# Tuning an antibody against a PepSY domain-containing protein

The target is a bacterial PepSY domain-containing protein, possibly just one domain of it.

Target sequence: MPLARTSALAFALAVSAGPALAQMACLSPAERRSAIADGQAIPLSQAQRALRAEHRGEVINARLCRAGNQLVYLLTVVARHGKVVRVRIDATNGQIVQVR

The binder is an antibody Fv, numbered sequentially along each chain.

Starting design: VH: DVQLQESGPGLVKPSQSLSLTCSVTGYSRNKYFLRNWIRQFPGNKLEWMGYIVSEGETYYNPSLKNRVSITRDTSKNQFFLKLNSVTAEDTARYYCTRVYRNVMYWGQGTLVTVSA VL: DIVMTQSQKFMSTSVGDRVSITCKASQNIGYSLAWYQQKPGQSPKLLIYSASNRYTGVPDRFTGSGSGTDFTLTINNMKSEDLADYFCQQGSAVPQTFGAGTKLELK

In silico complex, binder last:
Amino acid sequence: MPLARTSALAFALAVSAGPALAQMACLSPAERRSAIADGQAIPLSQAQRALRAEHRGEVINARLCRAGNQLVYLLTVVARHGKVVRVRIDATNGQIVQVR
Amino acid sequence: DVQLQESGPGLVKPSQSLSLTCSVTGYSRNKYFLRNWIRQFPGNKLEWMGYIVSEGETYYNPSLKNRVSITRDTSKNQFFLKLNSVTAEDTARYYCTRVYRNVMYWGQGTLVTVSA
Amino acid sequence: DIVMTQSQKFMSTSVGDRVSITCKASQNIGYSLAWYQQKPGQSPKLLIYSASNRYTGVPDRFTGSGSGTDFTLTINNMKSEDLADYFCQQGSAVPQTFGAGTKLELK
């Protein structure tokens, strides 16, 4: 019988990016302090300097997470006019990896 | 200087489990690093199999369909790979690696052949 | 999974040449890209991490460039010891993935 066709819908549901990217293991504040003391990550205050002129605003949330084999700071920044910007920063050197 | 060395049987029969040990030697005070297993097939294709983070959580390649487990013994500075239900398609050179500050350090690799 | 494509499987070159090996990611990986050199019977050796940072001891003639989806490893003044396979690897997401490799050969 049948047929078949069905495969047409898998595309719409299976590969939405959102939950799959949640495979980051984020560190607790105590783990973050230990990673900094171990030299795995630079202090958050140093990483924030990379946000200077291009993404000025208030950092309302900051987490240290592992994305793949990379340790990153994930920052949520509220700009002056209320726009929310999410920034991924390489935790070893402060380089901005991604902005959205 | 830290060195990684794989050890274990070089020949495994189909349907059995492949078990490997990575022994880490040399001086290191660091405790926050990733411990990975990566394999290289005939024809040079590289496949990441999984890693275990310093807190003990594990992450595996879905392509291995839950056949893989990675564990560690921090008192002996070792970590381990177990791959269940092997077939000839699992014949490869197996590497243990560690990642610290975006840099991956590789062991020598050990060839594992799956054959009757 | 993030697919890493090295479109050139083989490249013919001569000593002294400038060689460029490309790698393309199927989605934006920022700077989370490493380059490895591998010779027969050896493990991969790290050349470049984070797209452009040379690993300790790697000669200046190796440079990495690019971000996002398009990356290049450049070898200036190619030497005979540079004949090897070259692989790119993304480290942005699990599963971590590798390019299929580019083999440098003498003309």
């Amino acid at each position: 019988m049948p047929l078949a066709r069905t495969s047409a819908l898998a595309f719409a549901l299976a590969v939405s990016a959102g939950p799959a990217l949640a495979q980051m293991a984020c560190l607790s504040p105590a783990e973050r302090r230990s990673a900094i003391a171990d030299g795995q990550a630079i202090p958050l205050s140093q990483a924030q300097r990379a946000l200077r002129a291009e993404h000025r605003g208030e950092v309302i949330n900051a987490r240290l997470c592992r994305a793949g084999n990379q340790l990153v700071y994930l920052l949520t920044v509220v700009a002056r006019h209320g726009k929310v910007v999410r920034v991924r920063i390489d935790a070893t050197n402060g380089q901005i990896v991604q902005v959205r | 200087d830290v060195q990684l060395q794989e050890s274990g049987p070089g020949l495994v029969k189909p349907s059995q489990s492949l078990s490997l040990t990575c022994s880490v030697t040399g001086y290191s005070r660091n405790k926050y690093f990733l411990r990975n297993w990566i394999r290289q097939f005939p024809g040079n294709k590289l496949e990441w199999m999984g890693y275990i983070v310093s807190e003990g959580e594990t992450y595996y390649n879905p392509s291995l369909k839950n056949r893989v487990s990675i564990t560690r013994d921090t008192s002996k500075n070792q970590f381990f790979l177990k791959l269940n239900s092997v077939t000839a398609e699992d014949t490869a050179r197996y590497y243990c690696t560690r990642v610290y500050r975006n840099v991956m350090y590789w062991g020598q690799g050990t060839l594992v052949t799956v054959s009757a | 999974d993030i697919v890493m494509t090295q479109s050139q499987k083989f490249m013919s070159t001569s000593v002294g040449d400038r060689v460029s090996i490309t790698c393309k990611a199927s989605q934006n990986i920022g700077y989370s890209l490493a380059w490895y050199q591998q010779k027969p019977g050896q493990s991969p050796k790290l050349l470049i991490y984070s797209a452009s940072n040379r690993y300790t001891g790697v000669p200046d003639r190796f440079t990495g460039s690019g971000s996002g989806t398009d990356f290049t490893l450049t070898i200036n003044n190619m030497k005979s010891e540079d004949l090897a396979d070259y692989f790119c690897q993304q480290g942005s997401a699990v599963p971590q993935t590798f390019g299929a490799g580019t083999k440098l050969e003498l003309k």

The target's site spans a helix bearing E31, S34 and D38, the following G39–Q40 loop, a turn around R66–Q70, and the stretch from D90 to Q95.

All structures and binding outcomes here are computed, not measured. Each step mutates the working design, the best so far, which changes only when a variant beats it.

## Step 1: heavy-chain Y32P/Y59T/N102T

True or false: these mutations strengthen binding.

Result: False; predicted binding gets far weaker, and the variant cannot be placed reliably. In the working design, Y32 (CDR-H1) rests against target S34 and D38 and makes a backbone hydrogen bond to Q40. Y59 (CDR-H2) covers target A25, and N102 (CDR-H3) hydrogen-bonds to target D90 and T92. Proline lacks a backbone NH and both threonines shorten their side chains, so any of the three could be costly.

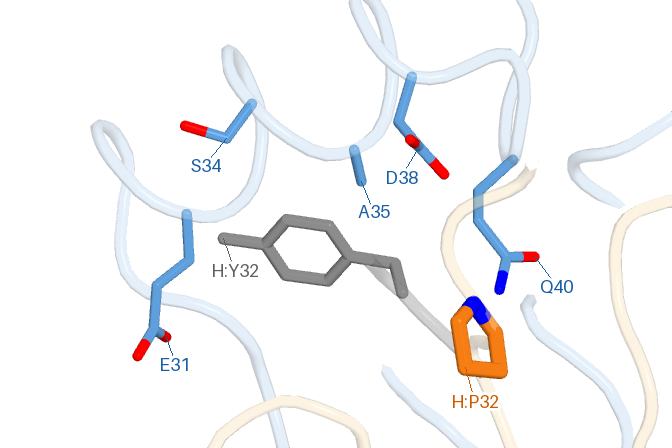
Heavy-chain Y32P overlaid on the earlier pose near target S34, D38 and Q40, with the old side chain gray, the new one orange and target residues blue. The close-ups each come from a single predicted structure, whose polar contacts are dashed; the description keeps to bonds found in a majority of the models.

## Step 2: heavy-chain F33Y, light-chain S32D

Would this variant outcompete the working design?

Result: No, it would plausibly lose, and its pose is uncertain. F33 (CDR-H1) only grazes target Q40, while S32 (CDR-L1) hydrogen-bonds to target Q70. Aspartate may bring charge into a spot that prefers a small neutral residue, though tyrosine's added hydroxyl could also matter.

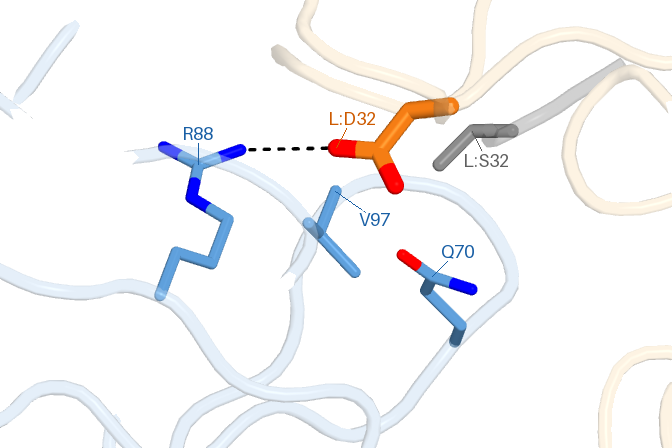
Light-chain S32D near target Q70, R88 and V97.

## Step 3: heavy-chain Y100V, light-chain G30Y

Is this pair an upgrade for binding?

Result: No, it is a large predicted downgrade, with no dependable pose. Y100 (CDR-H3) lies against target Q40 and hydrogen-bonds to the D38 backbone, which valine probably cannot reach. G30 (CDR-L1) just brushes target V97, and a rigid ring may fit poorly there.

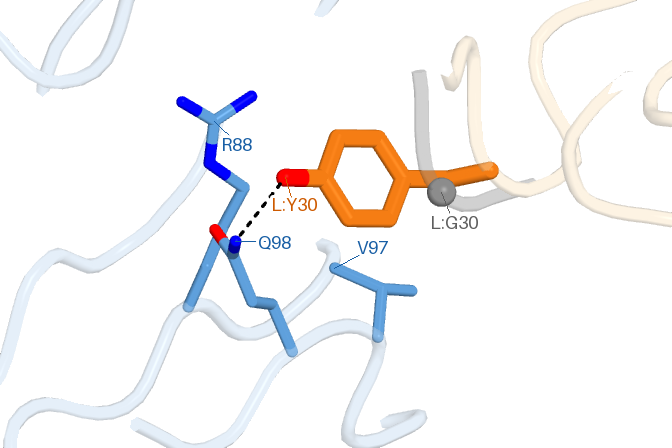
Light-chain G30Y near target R88, V97 and Q98.

## Step 4: heavy-chain Y32K/R101T

True or false: these mutations tighten binding.

Result: False; modelled binding is much weaker, and no clear pose emerges. R101 (CDR-H3) lies along target Q40 and T92, hydrogen-bonding to the G39 and T92 backbones. Threonine is probably too short for this, while lysine replaces the ring against the target helix with a charged chain.

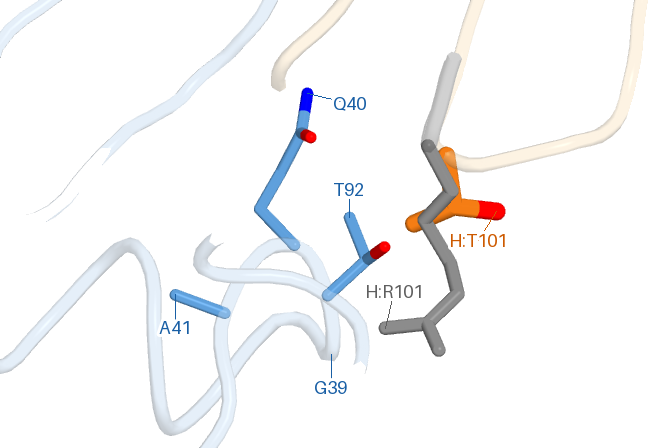
Heavy-chain R101T overlaid on the earlier pose near target G39, Q40 and T92.

## Step 5: heavy-chain N30H, light-chain Y31R/S32A

Would this variant beat the working design for the target?

Result: Yes, it is predicted to, and it becomes the working design. H30 (CDR-H1) keeps asparagine's hydrogen bond to the target D38 backbone and also leans on that residue. In CDR-L1, R31 preserves tyrosine's contact with target Q95 and adds a hydrogen bond, as suits a long, flexible donor. A32 trades serine's hydrogen bond to target Q70 for simple packing. The pose also shifts, so credit belongs to the set.

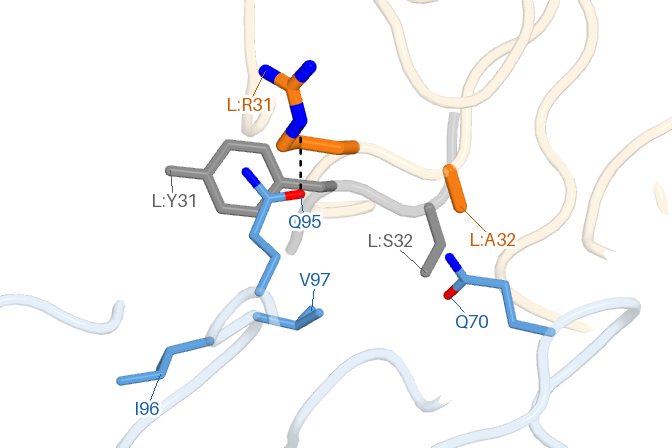
Light-chain Y31R/S32A near target Q70, Q95 and V97.

## Step 6: heavy-chain E55H, light-chain G30W

Does this pair upgrade binding?

Result: No, the prediction is a steep downgrade, with the pose unresolved. E55 (CDR-H2) touches target E31, so removing its like charge looks attractive. However, histidine may fit poorly, or tryptophan may crowd the space near target V97, hiding any benefit.

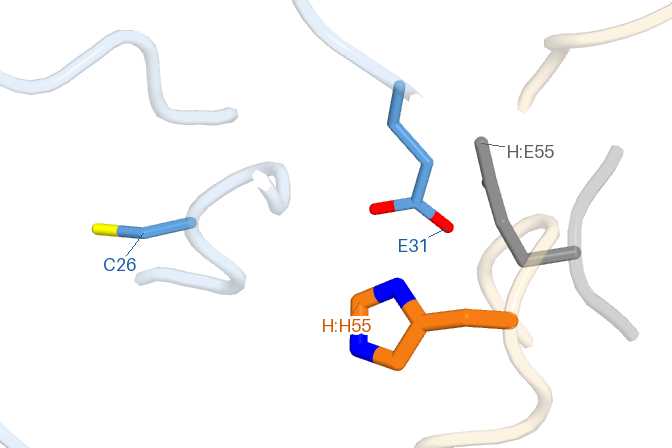
Heavy-chain E55H near target C26 and E31.

## Step 7: heavy-chain Y51N, light-chain A93R

True or false: these mutations improve binding.

Result: False; computed binding drops sharply, leaving no trustworthy pose. Y51 (CDR-H2) sits against target G68 and hydrogen-bonds to its backbone, a distance asparagine is unlikely to span. A93 (CDR-L3) skims the same glycine, where arginine may be too large.

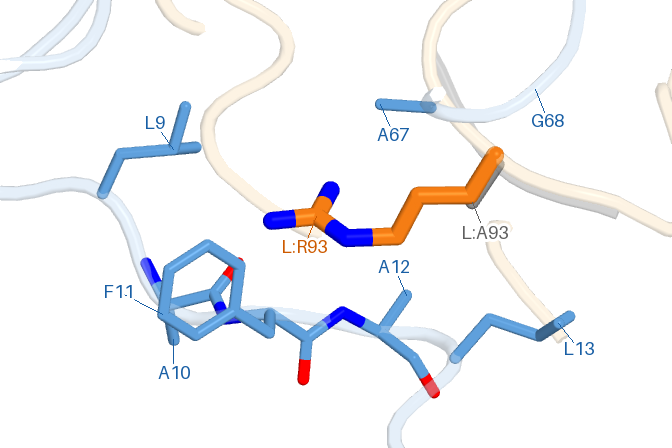
Light-chain A93R overlaid on the earlier pose near target A67, G68 and L9–L13.

## Step 8: heavy-chain N102R, light-chain Q27R/A32H

Would this variant outcompete the working design?

Result: No, it is expected to lose badly, and its placement is unclear. Arginine might seem a good partner for target D90, but it is much longer than the N102 that hydrogen-bonds there. Histidine likewise adds bulk where A32 meets target Q70. Q27 (CDR-L1) has no consistent target contact to lose.

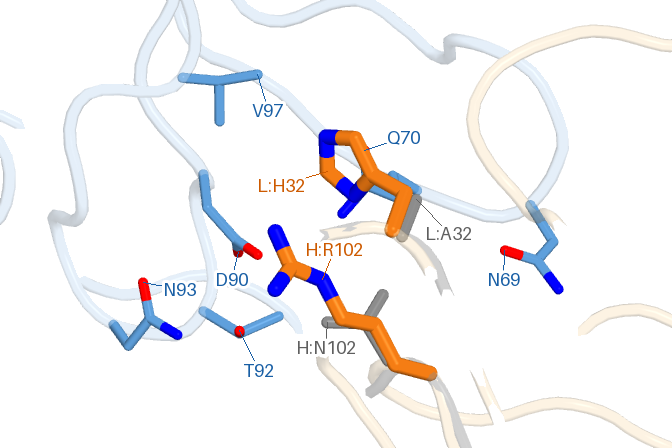
Heavy-chain N102R and light-chain A32H overlaid on the earlier pose near target Q70, D90 and T92.

## Step 9: heavy-chain R29I/Y100R/R101I

Is this trio an upgrade?

Result: No, it is a major predicted downgrade, without a settled pose. R29 (CDR-H1) hardly reaches target D38, so the CDR-H3 mutations are likelier causes. They remove the ring against target Q40 and the side chain that hydrogen-bonds to the G39 and T92 backbones. An arginine one position earlier apparently cannot compensate.

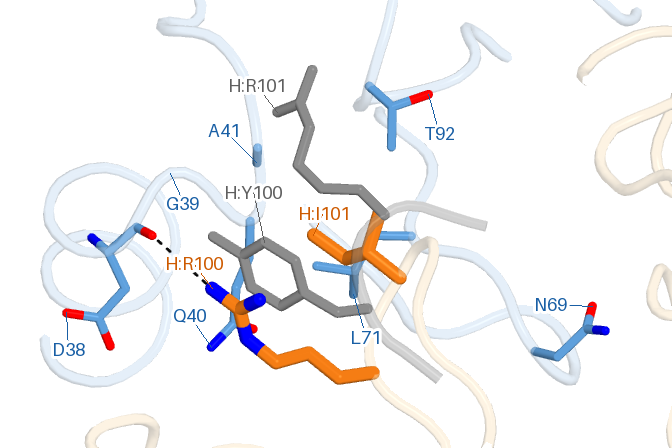
Heavy-chain Y100R/R101I near target D38, G39, Q40 and T92.

## Step 10: heavy-chain Y32M, light-chain G30L

True or false: this pair strengthens binding.

Result: True, predicted binding improves, and both mutations carry forward. Y32 has been lying against target A35, D38 and Q40 and hydrogen-bonding to R66. M32 gives up that bond but nestles against target S34, A35, D38 and Q40, with backbone hydrogen bonds to the last two. L30 reaches target R88 and Q98, where glycine only brushed V97. The pose shifts, and light-chain Q96 gains a hydrogen bond to target N69. Flexible, nonpolar side chains may suit both spots, though neither mutation is tested alone.

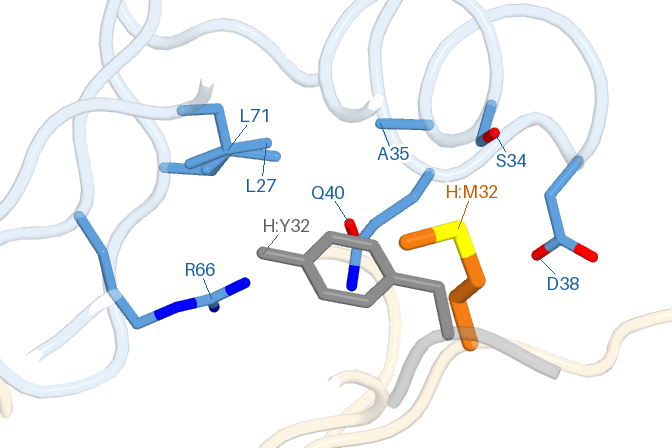
Heavy-chain Y32M near target S34, A35, D38, Q40 and R66.

## Step 11: heavy-chain R101L, light-chain S50M

Would this variant win the target from the working design?

Result: No, it would plausibly lose by a wide margin, and its pose is undetermined. Leucine offers a nonpolar surface but cannot replace R101's hydrogen bonds to the target G39 and T92 backbones. S50 (CDR-L2) scarcely meets target D90, an acid with little to offer methionine.

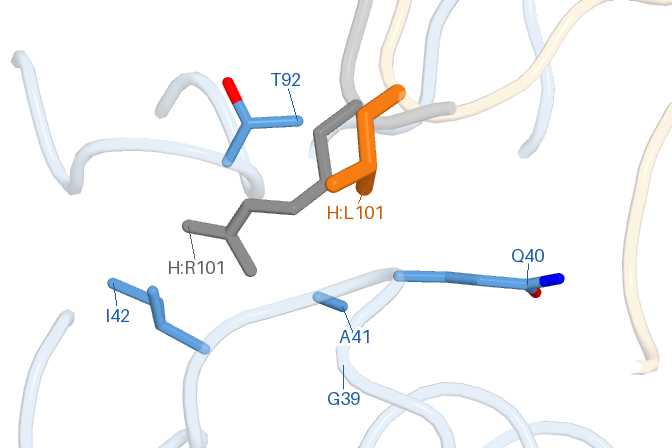
Heavy-chain R101L near target G39, Q40 and T92.

## Step 12: heavy-chain Y100F, light-chain S92E

Is this pair an upgrade over the working design?

Result: Yes, it is a predicted upgrade and becomes the working design. E92 (CDR-L3) retains serine's backbone hydrogen bond with target G68 and adds a salt bridge to R88. F100 loses tyrosine's hydrogen bonds to target D38, G39 and Q40, but its ring lies against G39 and Q40. Heavy-chain R101 also loses its contact with target Q40 and its bond to the T92 backbone. The new charge pair may outweigh these losses, and the ring appears to matter more than its hydroxyl.

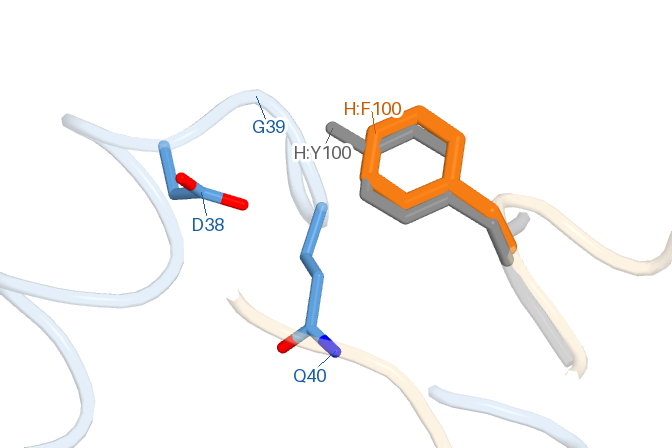
Heavy-chain Y100F near target D38, G39 and Q40.

## Step 13: heavy-chain F100L/N102Y

True or false: these CDR-H3 mutations strengthen binding.

Result: False; modelled binding is far weaker. L100 only grazes target Q40, where phenylalanine covered G39 and Q40. Y102 presses against target Q70, D90 and T92, keeping the D90 hydrogen bond but losing the one to T92. New hydrogen bonds to target Q40 and Q70 appear elsewhere, yet heavy-chain M32 loses its Q40 bond and light-chain A32 leaves Q70. The larger residue may disturb its neighbors.

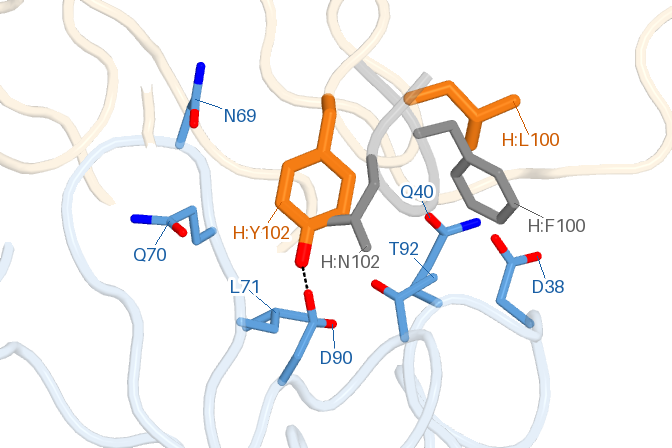
Heavy-chain F100L/N102Y near target Q40, Q70, D90 and T92.

## Step 14: heavy-chain F33Q/L34M, light-chain V94T

Would this variant outcompete the working design?

Result: No, it is predicted to lose. M34 (CDR-H1) meets target R66 and N69 as leucine does, while Q33 and T94 (CDR-L3) remain marginal contacts with target Q40 and G68, respectively. These direct contacts do not explain the result. The cost may be indirect: heavy-chain Y51 loses its hold on target G68, although R101 regains contacts.

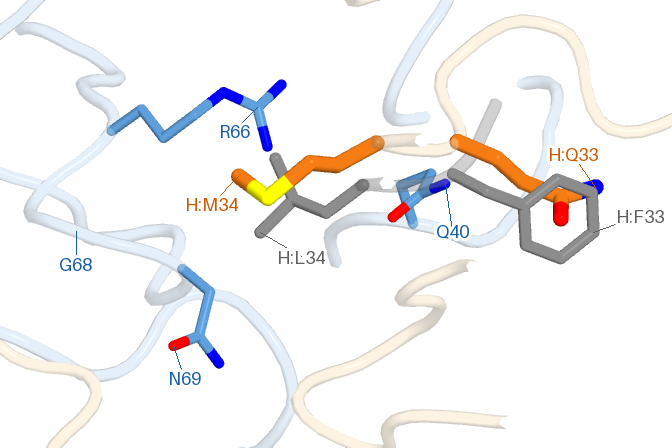
Heavy-chain F33Q/L34M near target Q40, R66 and N69.

## Step 15: heavy-chain R101Q, light-chain Q96H

Does this pair make an upgrade?

Result: No, it is a large computed downgrade, with no reliable pose. Glutamine can donate hydrogen bonds but lacks R101's charge and reach toward target G39 and T92. Q96 (CDR-L3) touches and hydrogen-bonds to target N69, a geometry that histidine's stiffer ring may miss.

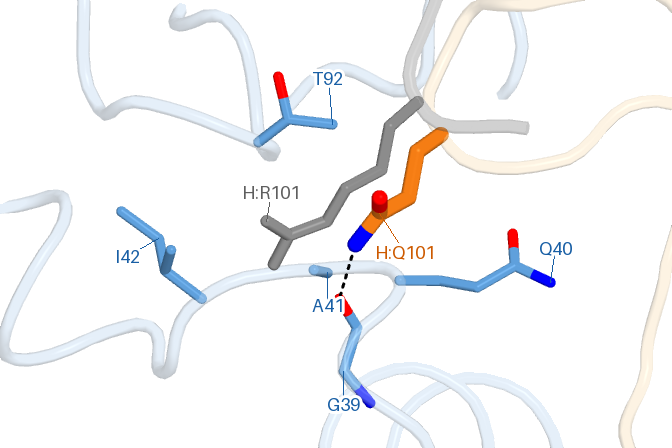
Heavy-chain R101Q near target G39, Q40 and T92.

## Step 16: heavy-chain L34T/E55D, light-chain G91W

True or false: these mutations improve binding.

Result: False; predicted binding falls steeply. T34 replaces leucine's packing against target R66 and N69 with a hydrogen bond to R66. D55 loses contact with target E31 while keeping the unfavorable like charge. W91 (CDR-L3) retains glycine's backbone bond with target N69 and adds bulk against N69 and Q70. That may displace its neighbors, since light-chain E92 loses its bond with target G68, light-chain A32 leaves Q70, and heavy-chain N102 loses its T92 bond.

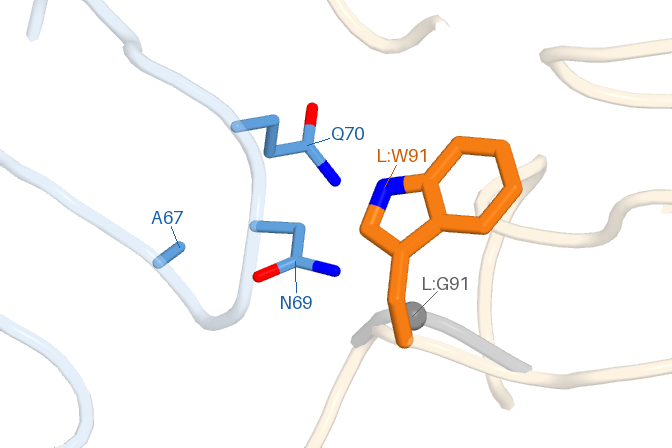
Light-chain G91W near target A67, N69 and Q70, with the old binder overlaid on the new pose.

## The resulting design

The overall best comes from step 12 and combines heavy-chain N30H/Y32M/Y100F with light-chain G30L/Y31R/S32A/S92E. It is predicted to bind far better than the start, with a confidently modelled interface.

Final design: VH: DVQLQESGPGLVKPSQSLSLTCSVTGYSRHKMFLRNWIRQFPGNKLEWMGYIVSEGETYYNPSLKNRVSITRDTSKNQFFLKLNSVTAEDTARYYCTRVFRNVMYWGQGTLVTVSA VL: DIVMTQSQKFMSTSVGDRVSITCKASQNILRALAWYQQKPGQSPKLLIYSASNRYTGVPDRFTGSGSGTDFTLTINNMKSEDLADYFCQQGEAVPQTFGAGTKLELK

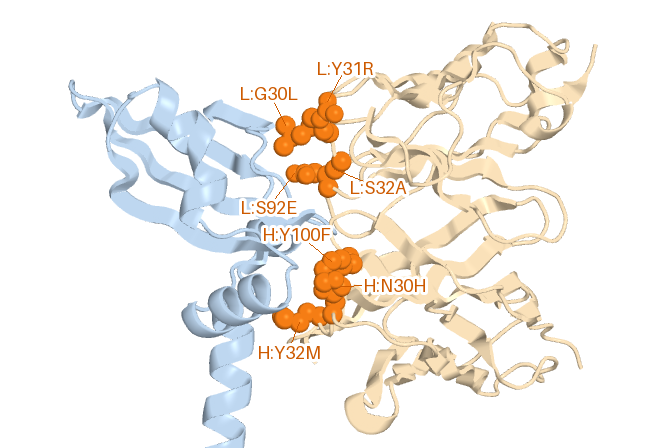
The whole final complex, with the target pale blue, the binder pale orange and side chains that differ from the start as orange spheres.

## What this target wants

Because every step changes several residues, these preferences are inferences.

Along the target's helix and G39–Q40 loop, the predictions favor heavy-chain H30, a flexible nonpolar M32 and an aromatic ring at 100. They also favor keeping heavy-chain R101 reaching the target G39 backbone and the compact, polar N102 bonding to target D90 and T92. Every variant replacing either fares far worse.

Around the target's R66–Q70 turn, they favor heavy-chain L34 for packing, heavy-chain Y51 and light-chain Q96 for hydrogen bonds, and small residues at light-chain 32 and 91. Toward target R88 and Q95–Q98, they favor light-chain leucine at 30, arginine at 31 and glutamate at 92.

They disfavor variants with large rings at light-chain 30 or 91, proline or lysine at heavy-chain 32, or a nonaromatic residue at heavy-chain 100. Extra contacts appear to help only when the existing grip on these target loops largely survives.